# Reading a nanobody interface with Licpodalin-4 1

The target is Licpodalin-4 1, a protein from Amblyomma ticks. The site lies mostly toward its C-terminal end, where a helix adjoins loops and part of a strand.

Target sequence: MKARGMFLLALSLSALSTAIGTEIGPDPYEEDCMHFSEQKIRDMVNINGPLYVKLRNYDTRTHYRCHSMENIQQMSENVYRYRLRALYTRNRTFTEHYINSTLWESGLHEEPNAANYTENNNNVTVKLMTKNDNNTCFVLVRYTTDNEKHCDLLMTRETVDSHIPESCGGVYLQHCTNYREFSVELWKKNCSSDINIYEQLPAC

Starting nanobody (VHH) sequence: EVQLVESGGGLVQPGRSLTLSCAASGFSVSMSYAGWYRQAPGKQRELVAAIISSATHVADSVKGRFTISRDNAKNSIYLQMNSLRPEDTALYYCAALDEMSRKLYWGQGTQVTVSS

Numbering is sequential along each chain and follows no antibody scheme. All structures and binding effects here are computed predictions, and experiments might show something different. Each mutant is built from and compared with the working design, the best sequence up to that point.

## 1. S53L

Problem: What does S53L, in CDR2, do to binding?

Solution: It is predicted to impair binding. Ser53 hydrogen-bonds to the target's Glu185, which a leucine side chain cannot do. The mutant has no reliable pose, but in this background the lost bond may go uncompensated.

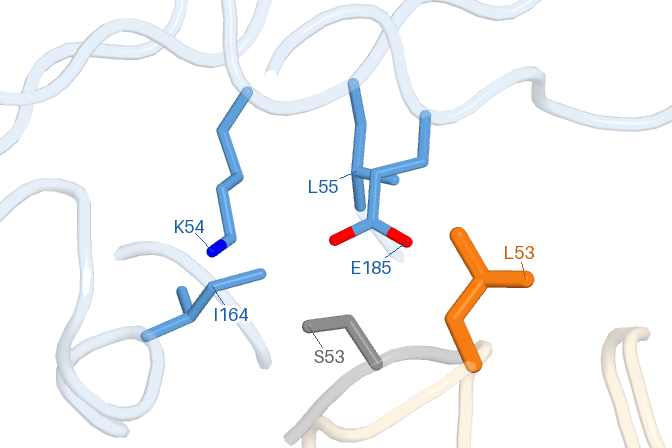
S53L near target Ile164 and Glu185, with the old side chain gray, the new one orange and target residues blue. In every panel, a dashed line is a polar contact in that particular model; a bond that most other predictions lack is treated as absent in the text.

## 2. T56N

Problem: How does T56N, a polar exchange in CDR2, fare?

Solution: The substitution is predicted to impair binding severely. Thr56 only grazes the target's Gly170 and Leu173, and the mutant's placement is uncertain, so the contacts do not explain so large an effect.

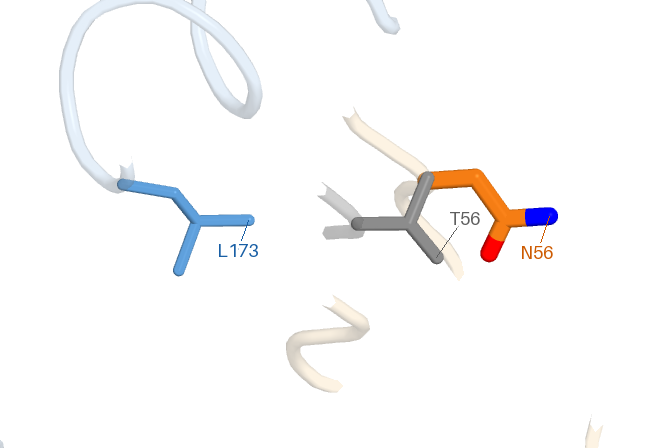
T56N beside target Leu173.

## 3. I52A

Problem: What follows when I52A shortens a CDR2 side chain?

Solution: A large impairment of binding is predicted. Ile52 rests against the target's Leu55, Leu173 and Ser183. Alanine is probably too short to fill this mostly hydrophobic patch, although no dependable pose is available to confirm it.

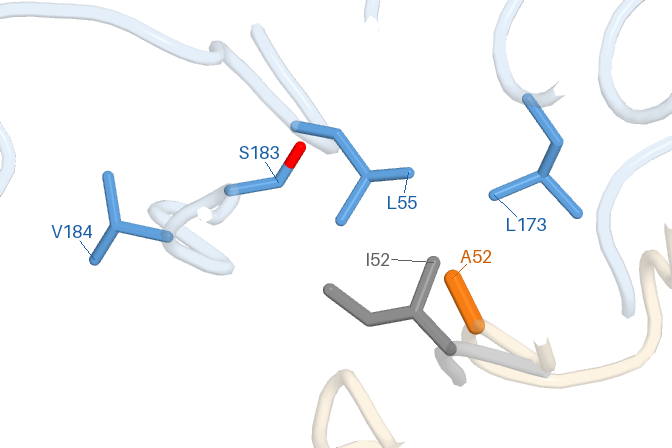
I52A with target Leu55, Leu173, Ser183 and Val184.

## 4. L97W

Problem: What is the effect of L97W in CDR3?

Solution: L97W is predicted to impair binding. Leu97 lightly touches the target's Phe182. Tryptophan could in principle stack on that ring, but the mutant does not dock convincingly, perhaps because the indole is too bulky.

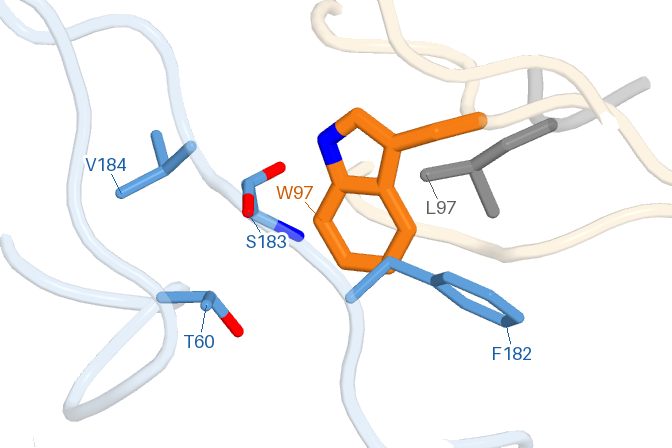
L97W with target Thr60, Phe182, Ser183 and Val184.

## 5. A55I

Problem: How does the interface respond to A55I in CDR2?

Solution: Binding is predicted to be greatly impaired. Ala55 lies against Gly169 of the target helix, where the absence of a side chain permits a close approach. Branched isoleucine, which yields no trustworthy pose, may obstruct that approach.

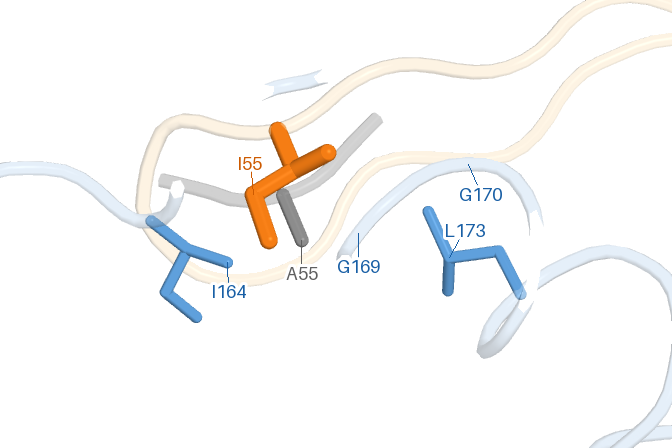
A55I with target Ile164, Gly169, Gly170 and Leu173.

## 6. A50Y

Problem: What happens when A50Y puts an aromatic ring in CDR2?

Solution: This is predicted to impair binding sharply, so the starting sequence remains the working design. Ala50 just reaches the target's Leu173. The mutant cannot be placed with confidence, and a plausible reason is a lack of room for tyrosine.

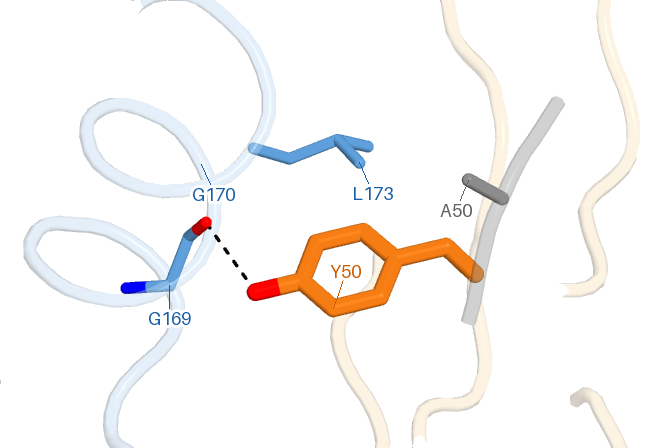
A50Y with target Gly169, Gly170 and Leu173.

## 7. S53L+S54N+H57G

Problem: What does the CDR2 combination S53L+S54N+H57G do?

Solution: It is predicted to improve binding greatly and becomes the working design. Leu53 trades serine's hydrogen bond for packing against the target's Ile164 and Glu185. Asn54 keeps Ser54's contact with target His163 and its hydrogen bond to the Ile164 backbone, and also packs against Ile164. Where His57 leans on target Leu173 and Gln174, Gly57 merely brushes the helix.

Elsewhere, binder Tyr33 and Leu47 gain contacts with target Ser183 and Thr177, respectively, and binder Asp60 hydrogen-bonds to target Gln174. Removing histidine may let the nanobody settle closer, but no substitution can be credited individually. Since S53L alone is unfavorable, its effect may depend on its neighbors.

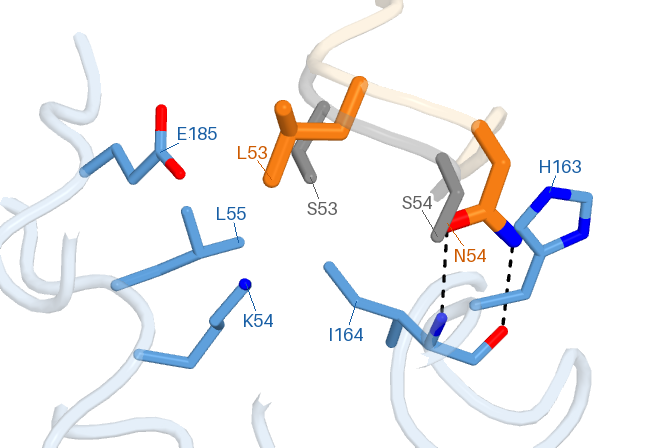
S53L+S54N with target His163, Ile164 and Glu185.

## 8. I52R+L53A+T56V

Problem: How does I52R+L53A+T56V, all within CDR2, compare?

Solution: The trio is predicted to impair binding severely, and no credible pose emerges. Arginine brings charge to Ile52's patch of target Leu55, Leu173, Ser183 and Val184, while alanine probably loses Leu53's packing. Valine removes Thr56's hydroxyl beside the helix. Any of these could contribute.

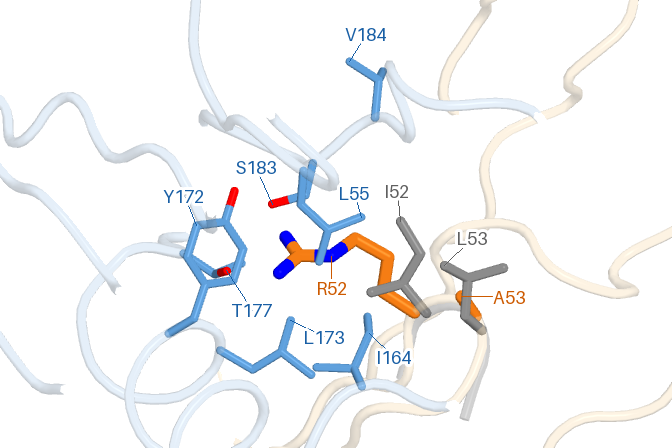
I52R+L53A laid onto the earlier design's pose, with target Leu55, Ile164, Leu173 and Val184.

## 9. A55H

Problem: What comes of A55H in CDR2?

Solution: Histidine is predicted to impair binding strongly. Ala55 now nestles against the target's Ile164 as well as Gly169. The mutant's pose is unresolved, but a polar ring faring poorly, like nonpolar isoleucine, points to size as the difficulty.

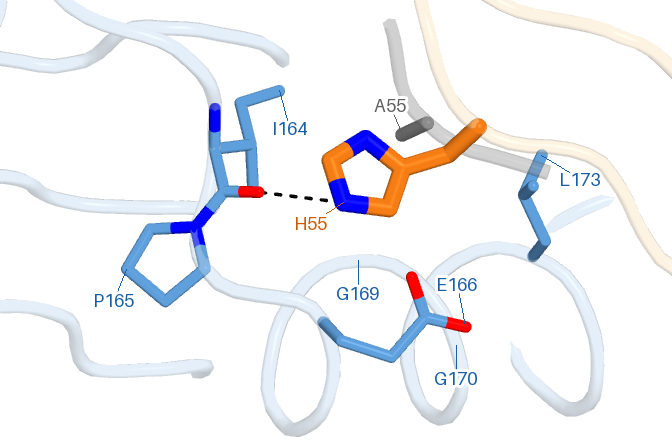
A55H with target Ile164, Gly169 and Leu173.

## 10. Y33L+A55L+L104W

Problem: What results when Y33L+A55L+L104W alters all three CDRs?

Solution: Predicted binding is heavily impaired, and the nanobody shifts. Leu33 meets target Val184 and Glu185 in place of Tyr33's partners, Thr177, Phe182 and Ser183. Leu55 adds target Leu173 to alanine's contacts, and Trp104 adds target Glu181 while keeping Phe182.

Binder Ile52 exchanges target Ser183 and Val184 for Tyr172 and Phe182, and binder Asn54 stops packing against target Ile164. The new contacts apparently fail to compensate for the displaced ones.

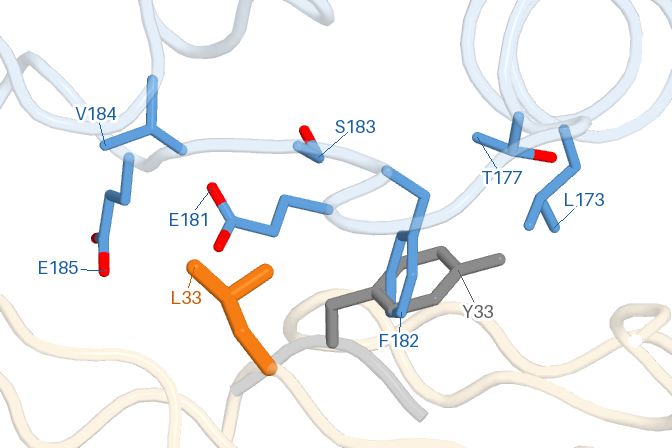
Y33L with target Thr177, Phe182, Ser183, Val184 and Glu185.

## 11. A55L+V58S+S101D

Problem: How does A55L+V58S+S101D, spanning CDR2 and CDR3, perform?

Solution: It is predicted to impair binding markedly. Ser58 and Asp101 lose their predecessors' faint contacts with target Gln174 and Arg61. Leu55 reaches target Leu173, but binder Ile52 loses that partner, and binder Leu53 and Asn54 lose their packing against target Ile164. The larger residue at 55 may wedge its neighbors away.

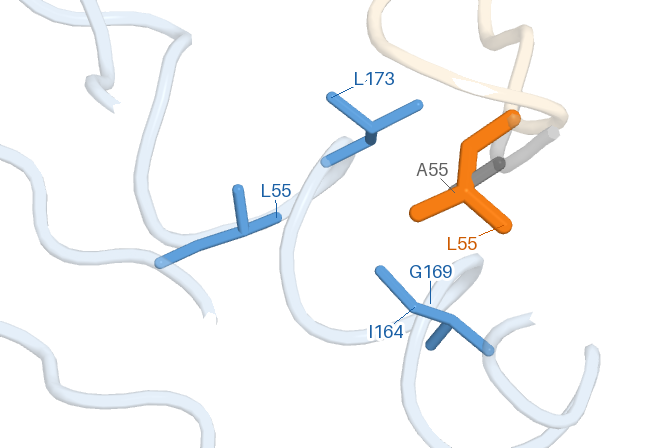
A55L with target Leu55, Ile164, Gly169 and Leu173.

## 12. M31N+R102G

Problem: What is the outcome of M31N+R102G, in CDR1 and CDR3?

Solution: The pair is predicted to improve binding and is carried forward. Neither residue at binder position 31 contacts the target consistently. Arg102 hydrogen-bonds with the target's Thr60, Arg61 and Thr62 but sits near its positively charged Arg65, whereas Gly102 only skims Arg61 and Phe182.

Relief of that repulsion may outweigh both the lost bonds and a new like-charge approach between binder Glu99 and target Glu185. A contribution from M31N cannot be excluded.

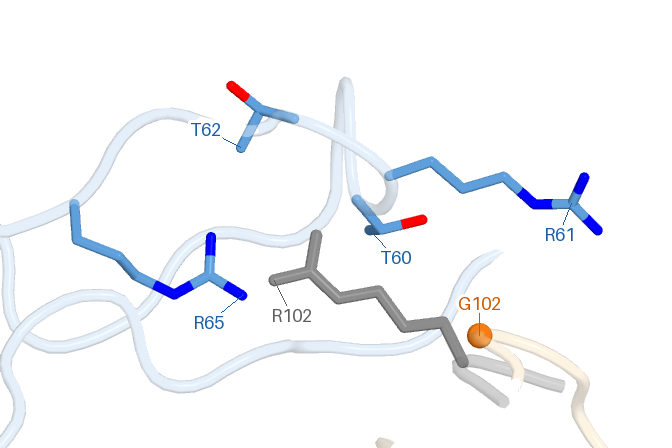
R102G with target Thr60, Arg61, Thr62 and Arg65.

## 13. I52K+N54T

Problem: What does I52K+N54T do in CDR2?

Solution: Together these are predicted to impair binding greatly, leaving the pose in doubt. Lysine, like arginine, would put a charge into Ile52's hydrophobic seat. Threonine may also disturb Asn54's fit against target His163 and Ile164, and the two effects cannot be separated.

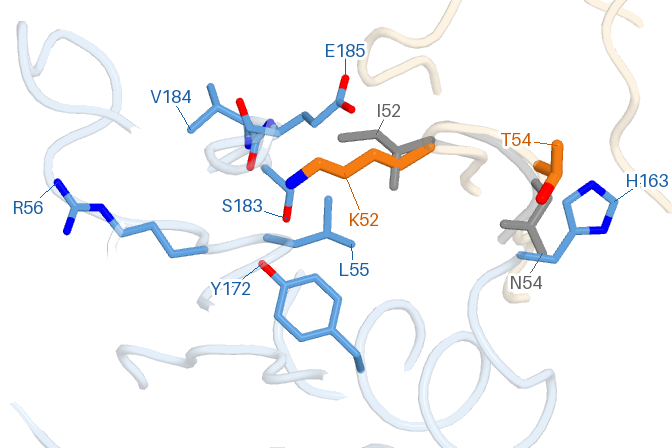
I52K+N54T laid onto the earlier design's pose, with target Leu55, His163, Ser183 and Val184.

## 14. V58Y

Problem: How does V58Y, at the end of CDR2, affect binding?

Solution: Tyrosine is predicted to improve binding and joins the working design. Like valine, it makes only glancing contact with the target's Gln174, but binder Lys63 gains a hydrogen bond to that residue. The benefit may therefore be indirect, through the positioning of the nearby framework.

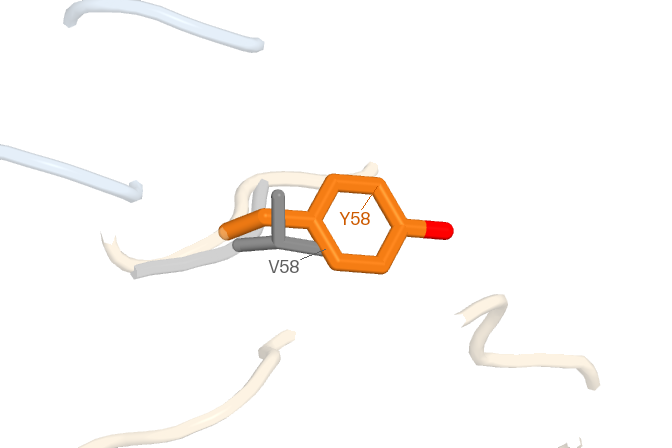
V58Y, with no target residue close enough to be drawn.

## 15. Y33D+N54Y

Problem: What follows from Y33D+N54Y, in CDR1 and CDR2?

Solution: A severe impairment of binding is predicted, with no well-defined pose. Aspartate lacks the ring that Tyr33 lays against target Thr177, Phe182 and Ser183. Tyrosine at 54 may be too large to preserve asparagine's hydrogen bond to the target's Ile164 backbone. Either or both could be responsible.

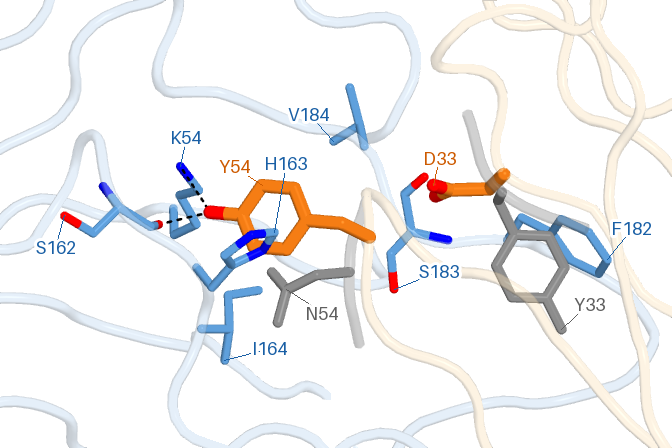
Y33D+N54Y with target His163, Ile164, Phe182 and Ser183.

## 16. G57R

Problem: What happens when G57R adds a long, charged side chain to CDR2?

Solution: Arginine is predicted to impair binding drastically, and glycine stays. Gly57 skirts the target's Gly170, Leu173 and Gln174. The mutant's placement is unreliable, but arginine may crowd the helix or disfavor a backbone shape that glycine allows.

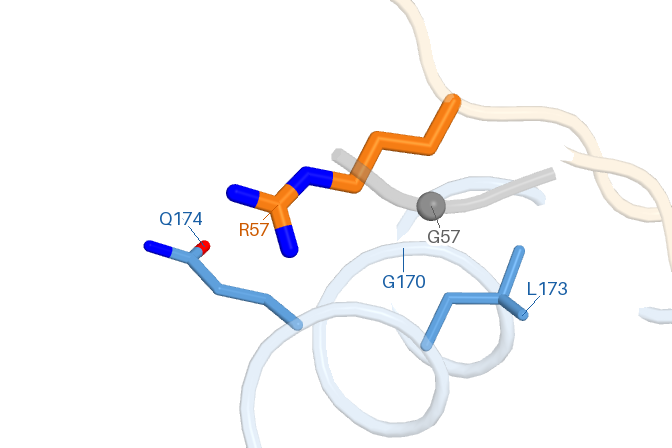
G57R with target Gly170, Leu173 and Gln174.

## The resulting design and the target's preferences

The best design overall is mutant 14, which carries M31N+S53L+S54N+H57G+V58Y+R102G and is predicted to bind far better than the start.

Final sequence: EVQLVESGGGLVQPGRSLTLSCAASGFSVSNSYAGWYRQAPGKQRELVAAIILNATGYADSVKGRFTISRDNAKNSIYLQMNSLRPEDTALYYCAALDEMSGKLYWGQGTQVTVSS

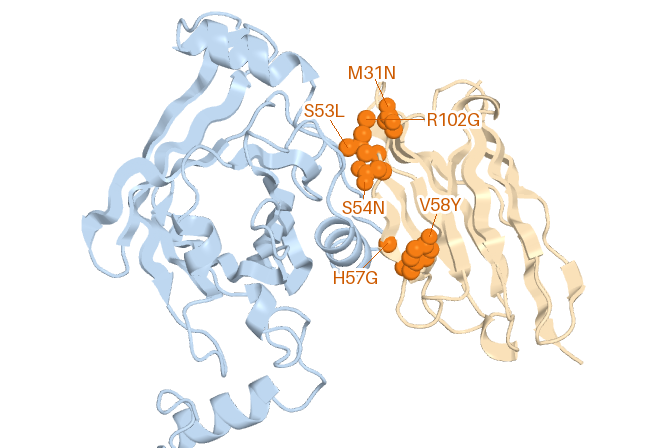
The whole final complex, with the target pale blue, the binder pale orange and side chains that differ from the start as orange spheres.

The predictions favor a closely fitted CDR2. Position 52 suits a hydrophobic side chain that spans target Leu55, Leu173 and Val184. Leucine at 53 is favored in combination with glycine at 57 and an asparagine at 54 that hydrogen-bonds to the target backbone. Positions 50 and 55 do best as alanine, 56 as threonine and 58 as tyrosine.

Around this core, the aromatic and aliphatic side chains of binder Tyr33, Leu97 and Leu104 gather on target Phe182. From the framework, Tyr37, Arg45 and Trp106 meet target Tyr179, while polar Asp60 and Lys63 hydrogen-bond to target Gln174. Binder Glu99 forms a salt bridge with target Lys188.

The predictions disfavor added bulk at binder positions 50, 55, 57 and 97, and a shortened side chain at 52. Less directly, the combined mutants argue against positive charge at 52 or 102 and against losing the aromatic ring at 33.